The binder covers a mostly helical patch of ClpS, the adapter protein of the ATP-dependent Clp protease from Pseudomonadota, where charged side chains lie beside nonpolar ones and a short loop.

The target sequence is: MTDERERDWPGSDYLVAPSKPELKQPPKYRVIMLNDDYTPMEFVVEVLEKLFDMGRERATRTMLQVHTEGSALCGIFTYEIAEAKVEQVNSYAQHHGHPLQCTMEQE

Our starting antibody Fv is: VH: QVQLVQSGAEVKKPGSSVKVSCKASGGSISKAPINWVRQAPGQGLEWMGGIFLLLDRINYAQKFQGRVTITADKSTSTAYMELSSLRSEDTAVYYCARGVDWPELTFTSMGVWGQGTTVTVSS VL: QSVLTQPPSASGTPGQRVTISCSGSSSNIGAEIVNWYQQLPGTAPKLLIYDNDIRPSGVPDRFSGSKSGTSASLAISGLQSEDEADYYCAAWDNSLDAAVFGGGIKLTVL

Backbone model:
């Protein structure tokens, strides 16, 4: 049975507010790579290796999933990291002349 | 079902080359990697290299770099491995092996194997 | 000398469980999937487990794989005489840019 009481400050005689927020894990975000008809497959593998720290096999499998299913999960991160990954992918692809994009969505 | 049929046994002299073929039927050789793995008598499996035509990618094990050439002919559904400057320690069974198809595909998940080609290198 | 380390042999009795280990590094098992191959005497290897723990169609459910850190394990429950074979782990190695095999382990069923 879950304990509904909140604990006071450890080792303190002072009373704290009668209601404390529950400790919750921060929300996580999925970073999703989207297929397009123009970005070379080898470039997609490179992006997955470099920007998502994937090994060669996982990067190749993820690229093929993007190609065949239209999109693939690249990773799950906190909001700020997910946003940075999306920006990194989109900027890196744009610098190399490719339309490759990632998006993010709350898990 | 994909099947891989390899060329027949060969006896070679030291210093020569051997070219082993691997013909695929019932599936494409371009949509999954084709790997070459050898096994000397009484020894374990040794990866030599592989080709993944879909990605225009060829990899060679460092030990064989400079002596091995892997190619493929999509029109005949046949992959080839050529090993040059043969030595007695190259005596082995040579296998081709095809990666599993999507969605389980990886470079090292070799789901279909050829029957093997025995290459003997002797004076 | 194999990049992935396996003990040279293992044994068990029919009906028992045997666990076969494979030790690698951060550049292979630590970063990549692990596959397992069974090789019966005089035959080509057969894919037994892929993607760490997935059985191909036709492989009995008494075979299972797992991976933790830089090590992988193949477990065989309900051991049978036909399980007597050589077993190899394999993975991609990112520093070598190559597939690597374990040295193989000969399993004897007593």
């Amino acid at each position: 049975m879950t304990d509904e009481r909140e604990r006071d400050w450890p080792g303190s005689d002072y009373l704290v507010a009668p209601s404390k927020p529950e400790l919750k894990q921060p929300p996580k975000y999925r970073v999703i790579m989207l297929n397009d008809d123009y970005t070379p497959m080898e470039f997609v593998v490179e992006v997955l290796e470099k920007l998502f720290d994937m090994g060669r096999e996982r990067a190749t499998r993820t690229m093929l999933q993007v190609h065949t299913e239209g999109s693939a999960l690249c990773g799950i991160f906190t909001y700020e990291i997910a946003e940075a990954k999306v920006e990194q992918v989109n900027s890196y692809a744009q610098h190399h002349g490719h339309p490759l994009q990632c998006t993010m969505e709350q898990e | 079902q994909v099947q891989l049929v390899q060329s027949g046994a060969e006896v070679k002299k030291p210093g020569s080359s051997v070219k082993v073929s691997c013909k695929a039927s019932g599936g494409s050789i371009s949509k999954a990697p084709i790997n070459w793995v050898r096994q000397a008598p009484g020894q374990g499996l040794e990866w030599m290299g592989g080709i993944f035509l879909l990605l225009d990618r060829i990899n060679y094990a460092q030990k064989f770099q400079g002596r091995v050439t892997i190619t493929a002919d999509k029109s005949t559904s046949t992959a080839y491995m050529e090993l040059s400057s043969l030595r007695s320690e190259d005596t082995a069974v040579y296998y081709c092996a095809r990666g599993v198809d999507w969605p389980e595909l990886t470079f090292t998940s070799m789901g279909v194997w050829g029957q093997g080609t025995t290459v003997t290198v002797s004076s | 000398q194999s990049v992935l380390t396996q003990p040279p042999s293992a044994s068990g009795t029919p009906g028992q469980r045997v666990t076969i280990s494979c030790s690698g590094s951060s550049s292979n098992i630590g970063a990549e999937i692990v596959n397992w191959y069974q090789q019966l005497p005089g035959t080509a290897p057969k894919l037994l487990i892929y993607d760490n723990d997935i059985r191909p169609s036709g492989v009995p459910d008494r075979f299972s794989g797992s991976k933790s850190g830089t090590s992988a394990s193949l477990a065989i429950s309900g051991l049978q005489s036909e399980d007597e074979a050589d077993y190899y782990c394999a993975a991609w190695d990112n520093s070598l840019d190559a597939a690597v095999f374990g040295g193989g382990i000969k399993l004897t069923v007593l």

Numbering runs sequentially along each chain, and binder residues are marked heavy or light. All structures and outcomes here are computed estimates, and none has been measured.

## Heavy Glu104Gly

Heavy Glu104, in CDR-H3, only grazes target Arg61. What do you predict Glu104Gly does to engagement?

Probably stronger engagement, and this mutant becomes the running best. Glycine makes no lasting contact, so the gain may come from a less crowded or more pliable loop.

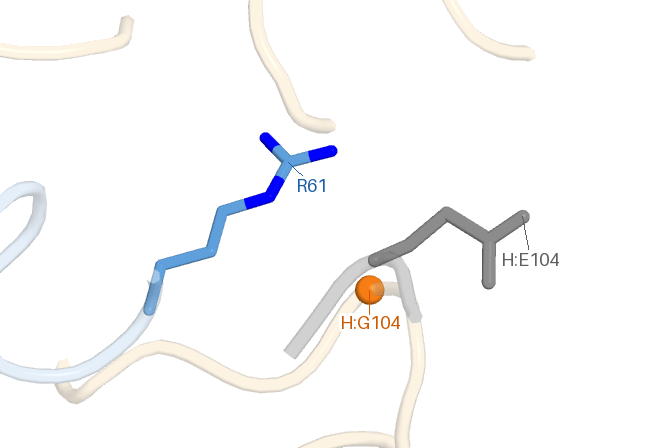
Heavy Glu104Gly near target Arg61, with the old side chain gray, the new residue orange and the target blue. In every panel, a dashed line is a polar contact in that particular model; the text follows the consensus of the predictions, so the two can differ.

## Heavy Thr108Lys

Heavy Thr108 hydrogen-bonds to target Glu57 through both backbone and side chain. Is Thr108Lys a help, a hindrance or neither?

A large predicted hindrance, so threonine stays. The complex cannot be placed reliably. Despite its attractive charge, lysine may be too long for this spot.

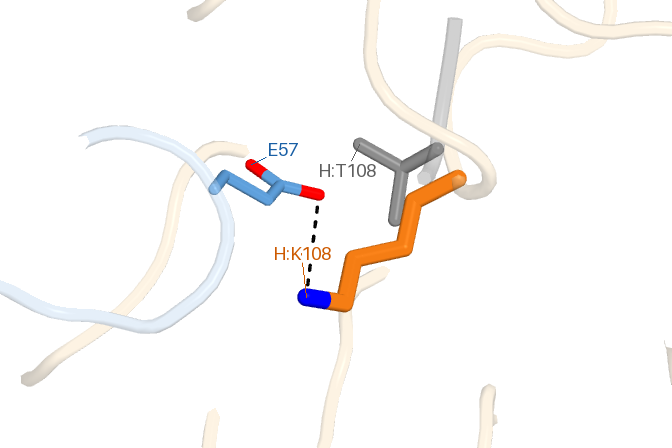
Heavy Thr108Lys with target Glu57.

## Light Asn52Glu

Light Asn52 has no stable contact with the target. If our budget covers only predicted improvements, does Asn52Glu qualify?

It doesn't; computed binding is about flat. Glutamate forms a salt bridge with target Arg58, but that may only repay the cost of shedding water.

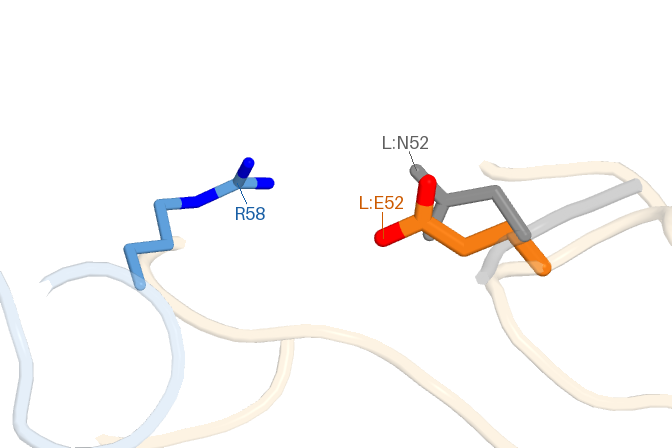
Light Asn52Glu with target Arg58.

## Light Glu32Asp

Light Glu32 rests against target Gly55 and Glu57 and hydrogen-bonds to the backbone of Arg56, Glu57 and Arg58. Can Glu32Asp be regarded as beneficial?

No, it is predicted to be inconsequential, and glutamate stays. Aspartate keeps those contacts, suggesting that either length of acid can reach.

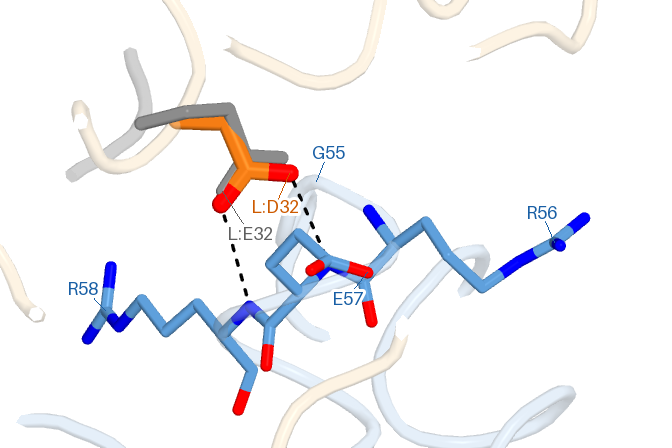
Light Glu32Asp with target Gly55 through Arg58.

## Heavy Thr106Arg

Heavy Thr106 hydrogen-bonds to target Glu57. Could Thr106Arg cost the binder some grip?

Yes, the modelled grip loosens sharply, and we drop the swap. No trustworthy bound structure emerges. Arginine may crowd the site or repel nearby target Arg61.

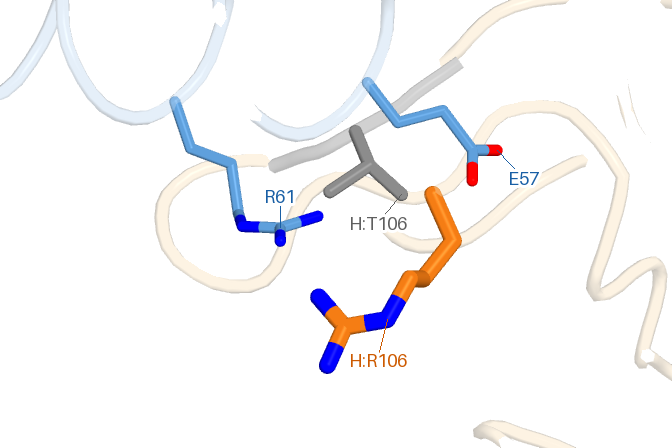
Heavy Thr106Arg with target Glu57 and Arg61.

## Heavy Pro103Met

Heavy Pro103 just brushes target Arg61. What consequence do you expect from Pro103Met?

Probably weaker engagement, so proline remains. Methionine finds no steady partner, and heavy Trp102 loses its packing against target Arg61 and Leu64. Proline's ring plausibly shapes the loop for its neighbor.

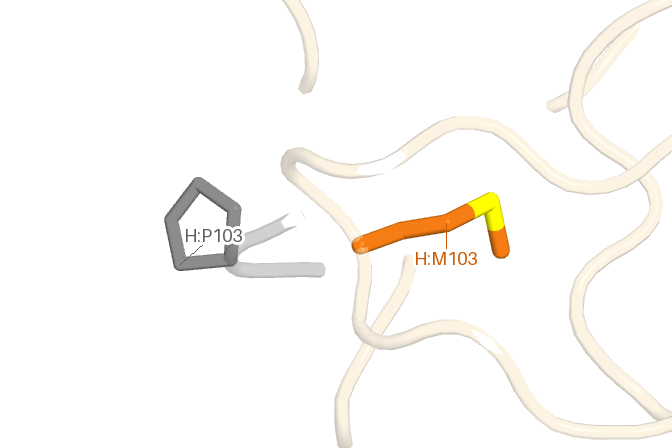
Heavy Pro103Met, with the old binder laid onto the new pose and no target residue near enough to draw.

## Heavy Trp102Leu

Heavy Trp102 lies against target Arg61, Leu64 and Gln65. What is your verdict on Trp102Leu: help, hindrance or neither?

A predicted help, and our new running best. Leucine keeps those partners and adds target Thr68. Heavy Arg57 gains a salt bridge to target Glu57, although CDR-H2 loses contact with target Met41 and Met63. The smaller side chain may let the binder settle better against the helix.

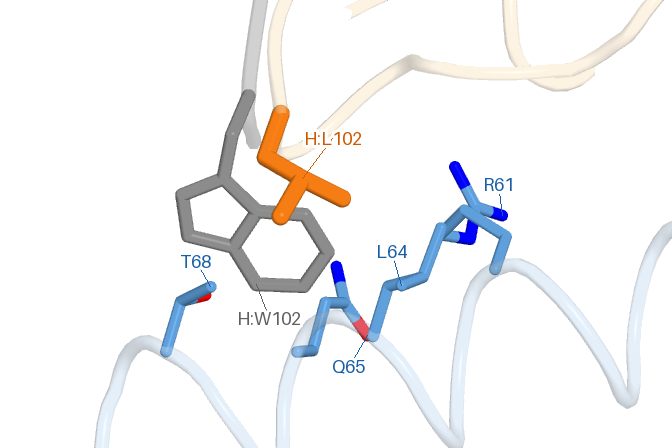
Heavy Trp102Leu with target Arg61, Leu64, Gln65 and Thr68, the old binder laid onto the new pose.

## Light Asp51Trp

Light Asp51 forms a salt bridge with target Arg61. Does Asp51Trp earn a place in a budget reserved for improvements?

It doesn't; predicted binding falls steeply, and the bound arrangement becomes uncertain. The swap removes a charge and adds bulk, and either could be responsible.

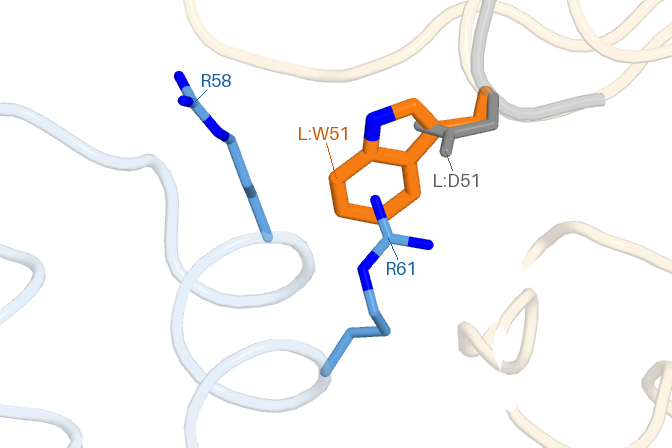
Light Asp51Trp with target Arg58 and Arg61, the mutant laid onto the earlier design's pose.

## Heavy Phe107Met

Heavy Phe107 leans on target Glu57, and its backbone hydrogen-bonds to that residue. Can we call Phe107Met beneficial?

No, the computed effect is negligible, so phenylalanine stays. Methionine preserves both interactions, which suggests the aromatic ring is dispensable.

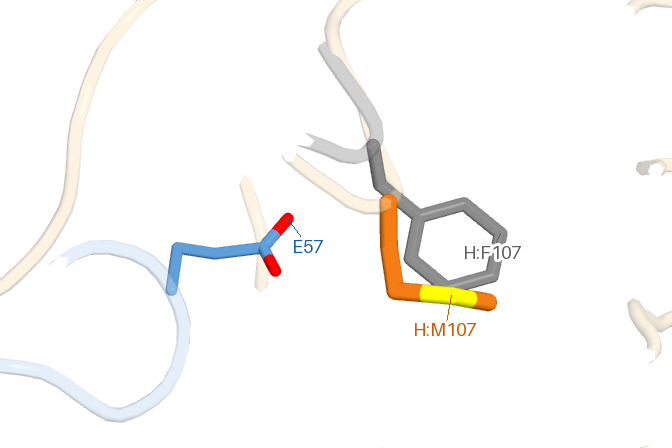
Heavy Phe107Met with target Glu57.

## Heavy Gly104Val

In the running best, heavy Gly104 scarcely meets target Arg61. Might Gly104Val loosen the grip?

Yes, the predicted grip loosens greatly, and we keep glycine. Valine also only skims Arg61. CDR-H2 regains target Met41 and Met63, but heavy Leu102 comes away from target Arg61 and Gln65. A branched side chain may force the loop into another shape.

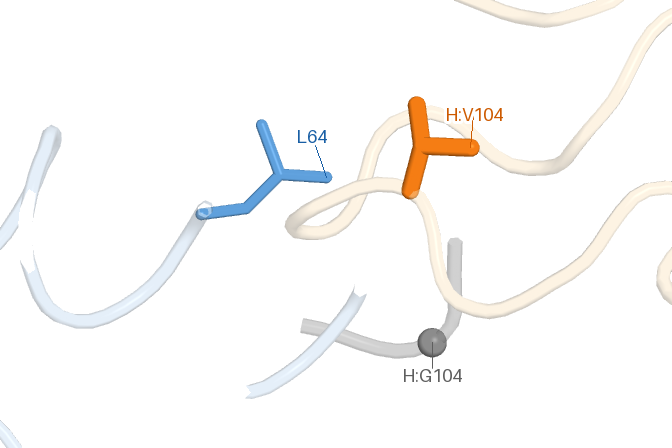
Heavy Gly104Val with target Leu64, the old binder laid onto the new pose.

## Light Asn94Asp

Light Asn94 hydrogen-bonds to the backbone of target Arg56. What do you predict for Asn94Asp?

Probably no real change in engagement, so the running best stands. Aspartate makes the same bond, apparently gaining nothing from its charge.

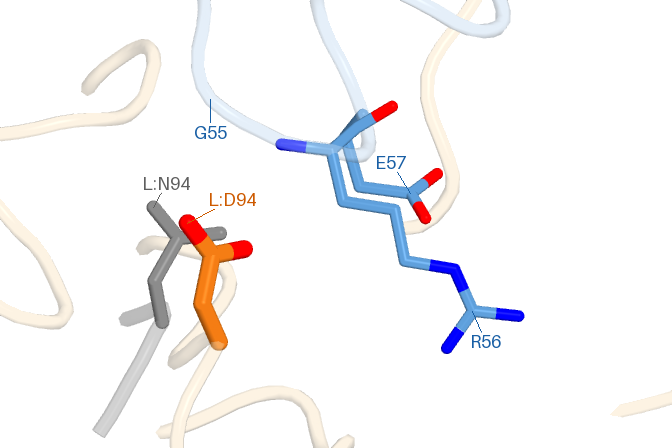
Light Asn94Asp with target Gly55, Arg56 and Glu57.

## Heavy Phe107Glu

Heavy Phe107 still meets target Glu57 through packing and a backbone hydrogen bond. Would you judge Phe107Glu a help, a hindrance or neither?

A predicted hindrance, and we leave it behind. Both contacts survive, but heavy Arg57 trades its salt bridge with target Glu57 for one with target Glu42. Since methionine is tolerated, the likely trouble is placing one acid beside another.

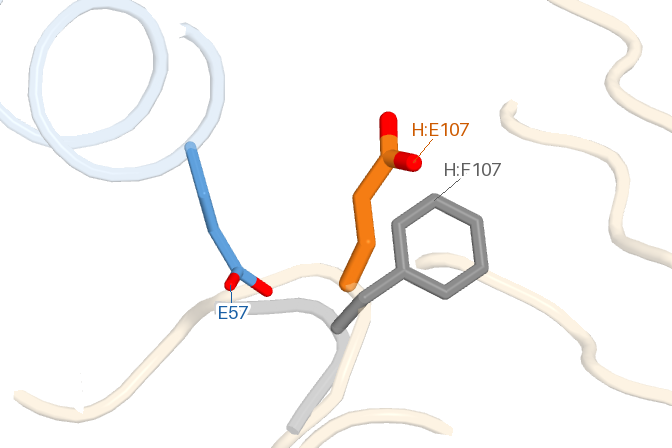
Heavy Phe107Glu with target Glu57.

## Light Ala31Lys

Light Ala31 shares a backbone-to-backbone hydrogen bond with target Gly55. If we pay only for improvements, does Ala31Lys qualify?

It qualifies; predicted binding goes up, making this mutant the running best. Lysine keeps the bond and adds a salt bridge to target Asp53, the likely source of the gain.

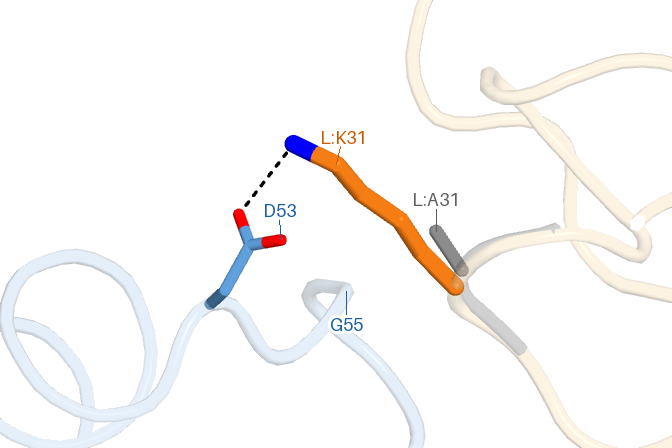
Light Ala31Lys with target Asp53 and Gly55.

## Light Asp51Gln

Return to light Asp51 and its salt bridge with target Arg61. Can Asp51Gln be considered beneficial?

No, it is predicted to be severely detrimental, so aspartate stays. Glutamine hardly reaches Arg61. With both glutamine and tryptophan faring badly, lost charge is a better explanation than bulk alone.

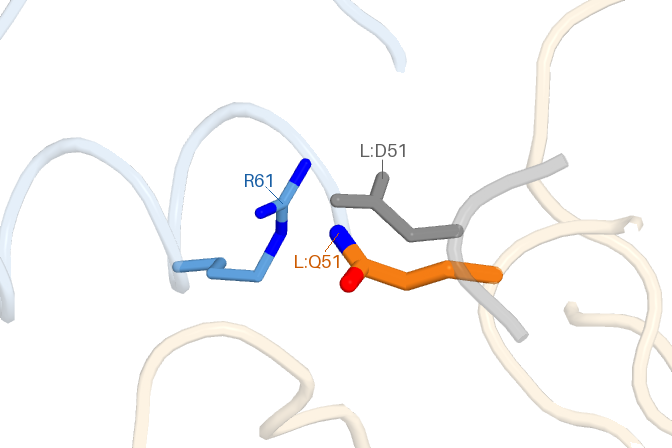
Light Asp51Gln with target Arg61.

## Light Glu32Asn

Light Glu32 touches target Gly55 and Glu57 and bonds to the backbone from Arg56 through Arg58. Could Glu32Asn cost some grip?

Yes, the computed grip is far looser, and the swap is discarded. Asparagine retains only the bond to Arg56. Similarly sized aspartate is tolerated, so charge probably matters: a target helix begins here, and its exposed backbone NH groups suit a carboxylate.

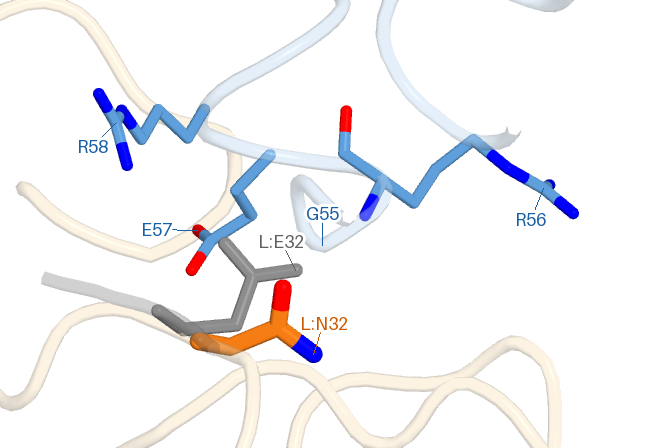
Light Glu32Asn with target Gly55 through Arg58.

## Heavy Gly104Asp

Heavy Gly104 makes only glancing contact with target Arg61. How do you expect Gly104Asp to affect engagement?

It probably weakens it, so glycine remains. Aspartate forms a salt bridge with Arg61, but heavy Leu102 and Pro103 lose their contacts with that arginine. Glutamate, valine and aspartate all trail glycine, suggesting that the loop needs its small size or backbone freedom.

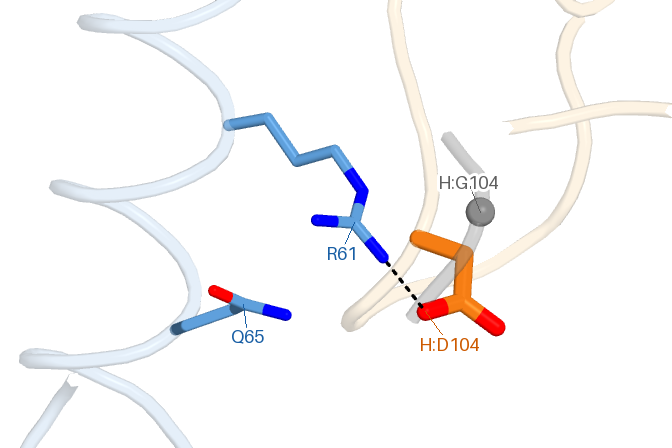
Heavy Gly104Asp with target Arg61 and Gln65.

## Light Asn52Glu in a new background

Light Asn52 still lacks a steady partner on the target. In the present running best, is Asn52Glu a help, a hindrance or neither?

Neither, really, by prediction, and we keep asparagine. The salt bridge to target Arg58 appears again, but light Lys67 now lies near that arginine, and their repulsion may offset it.

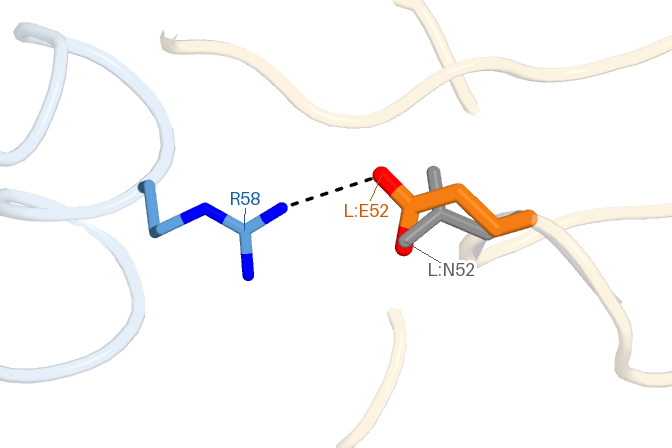
Light Asn52Glu with target Arg58.

## Heavy Leu105Gly

Heavy Leu105 lightly brushes target Arg61 and Leu64. Does Leu105Gly qualify for our improvements-only budget?

It does; modelled binding rises, and the swap is carried forward. Glycine merely grazes Leu64, while heavy Arg57 gains packing and a hydrogen bond with target Thr60. Other contacts are lost, so the cause is unclear, though removing a little-used side chain may let the interface resettle.

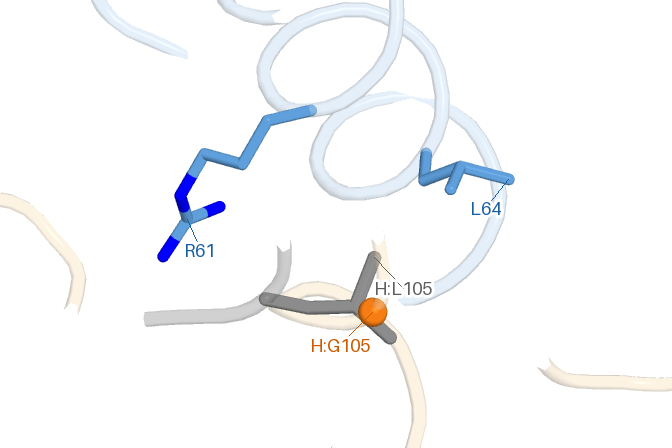
Heavy Leu105Gly with target Arg61 and Leu64.

## What does this target want?

The best design overall carries heavy Trp102Leu, Glu104Gly and Leu105Gly with light Ala31Lys, and is predicted to bind far better than the start.

Its sequence is: VH: QVQLVQSGAEVKKPGSSVKVSCKASGGSISKAPINWVRQAPGQGLEWMGGIFLLLDRINYAQKFQGRVTITADKSTSTAYMELSSLRSEDTAVYYCARGVDLPGGTFTSMGVWGQGTTVTVSS VL: QSVLTQPPSASGTPGQRVTISCSGSSSNIGKEIVNWYQQLPGTAPKLLIYDNDIRPSGVPDRFSGSKSGTSASLAISGLQSEDEADYYCAAWDNSLDAAVFGGGIKLTVL

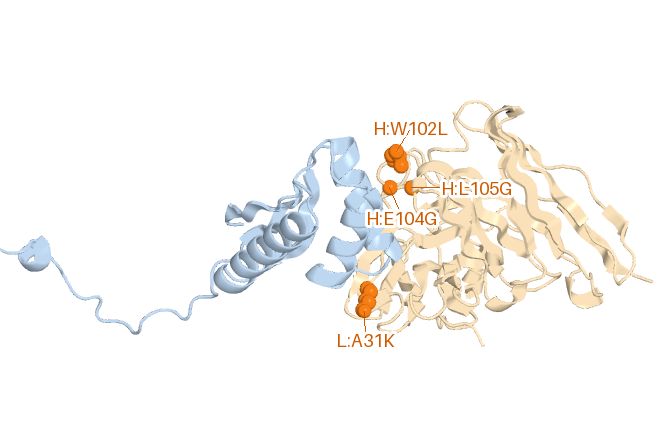
The final complex, with the target pale blue, the binder pale orange and side chains that differ from the start as orange spheres.

The predictions favor acidic anchors on the light chain: aspartate at light 51 for target Arg61, and glutamate or aspartate at light 32 for the start of the helix. Lysine at light 31 adds a pairing with target Asp53, while light 94 accepts asparagine or aspartate.

On the heavy chain, they favor threonines at 106 and 108, flanking a nonpolar residue at 107 beside target Glu57. They also favor leucine at heavy 102 against target Leu64 and Thr68, followed by proline at 103 and glycines at 104 and 105.

They argue against neutralizing either acidic anchor, putting long basic side chains at heavy 106 or 108, placing an acid at heavy 107, or giving heavy 104 a side chain. A new salt bridge alone does not ensure better predicted binding, so check what its neighbors give up to make room for it.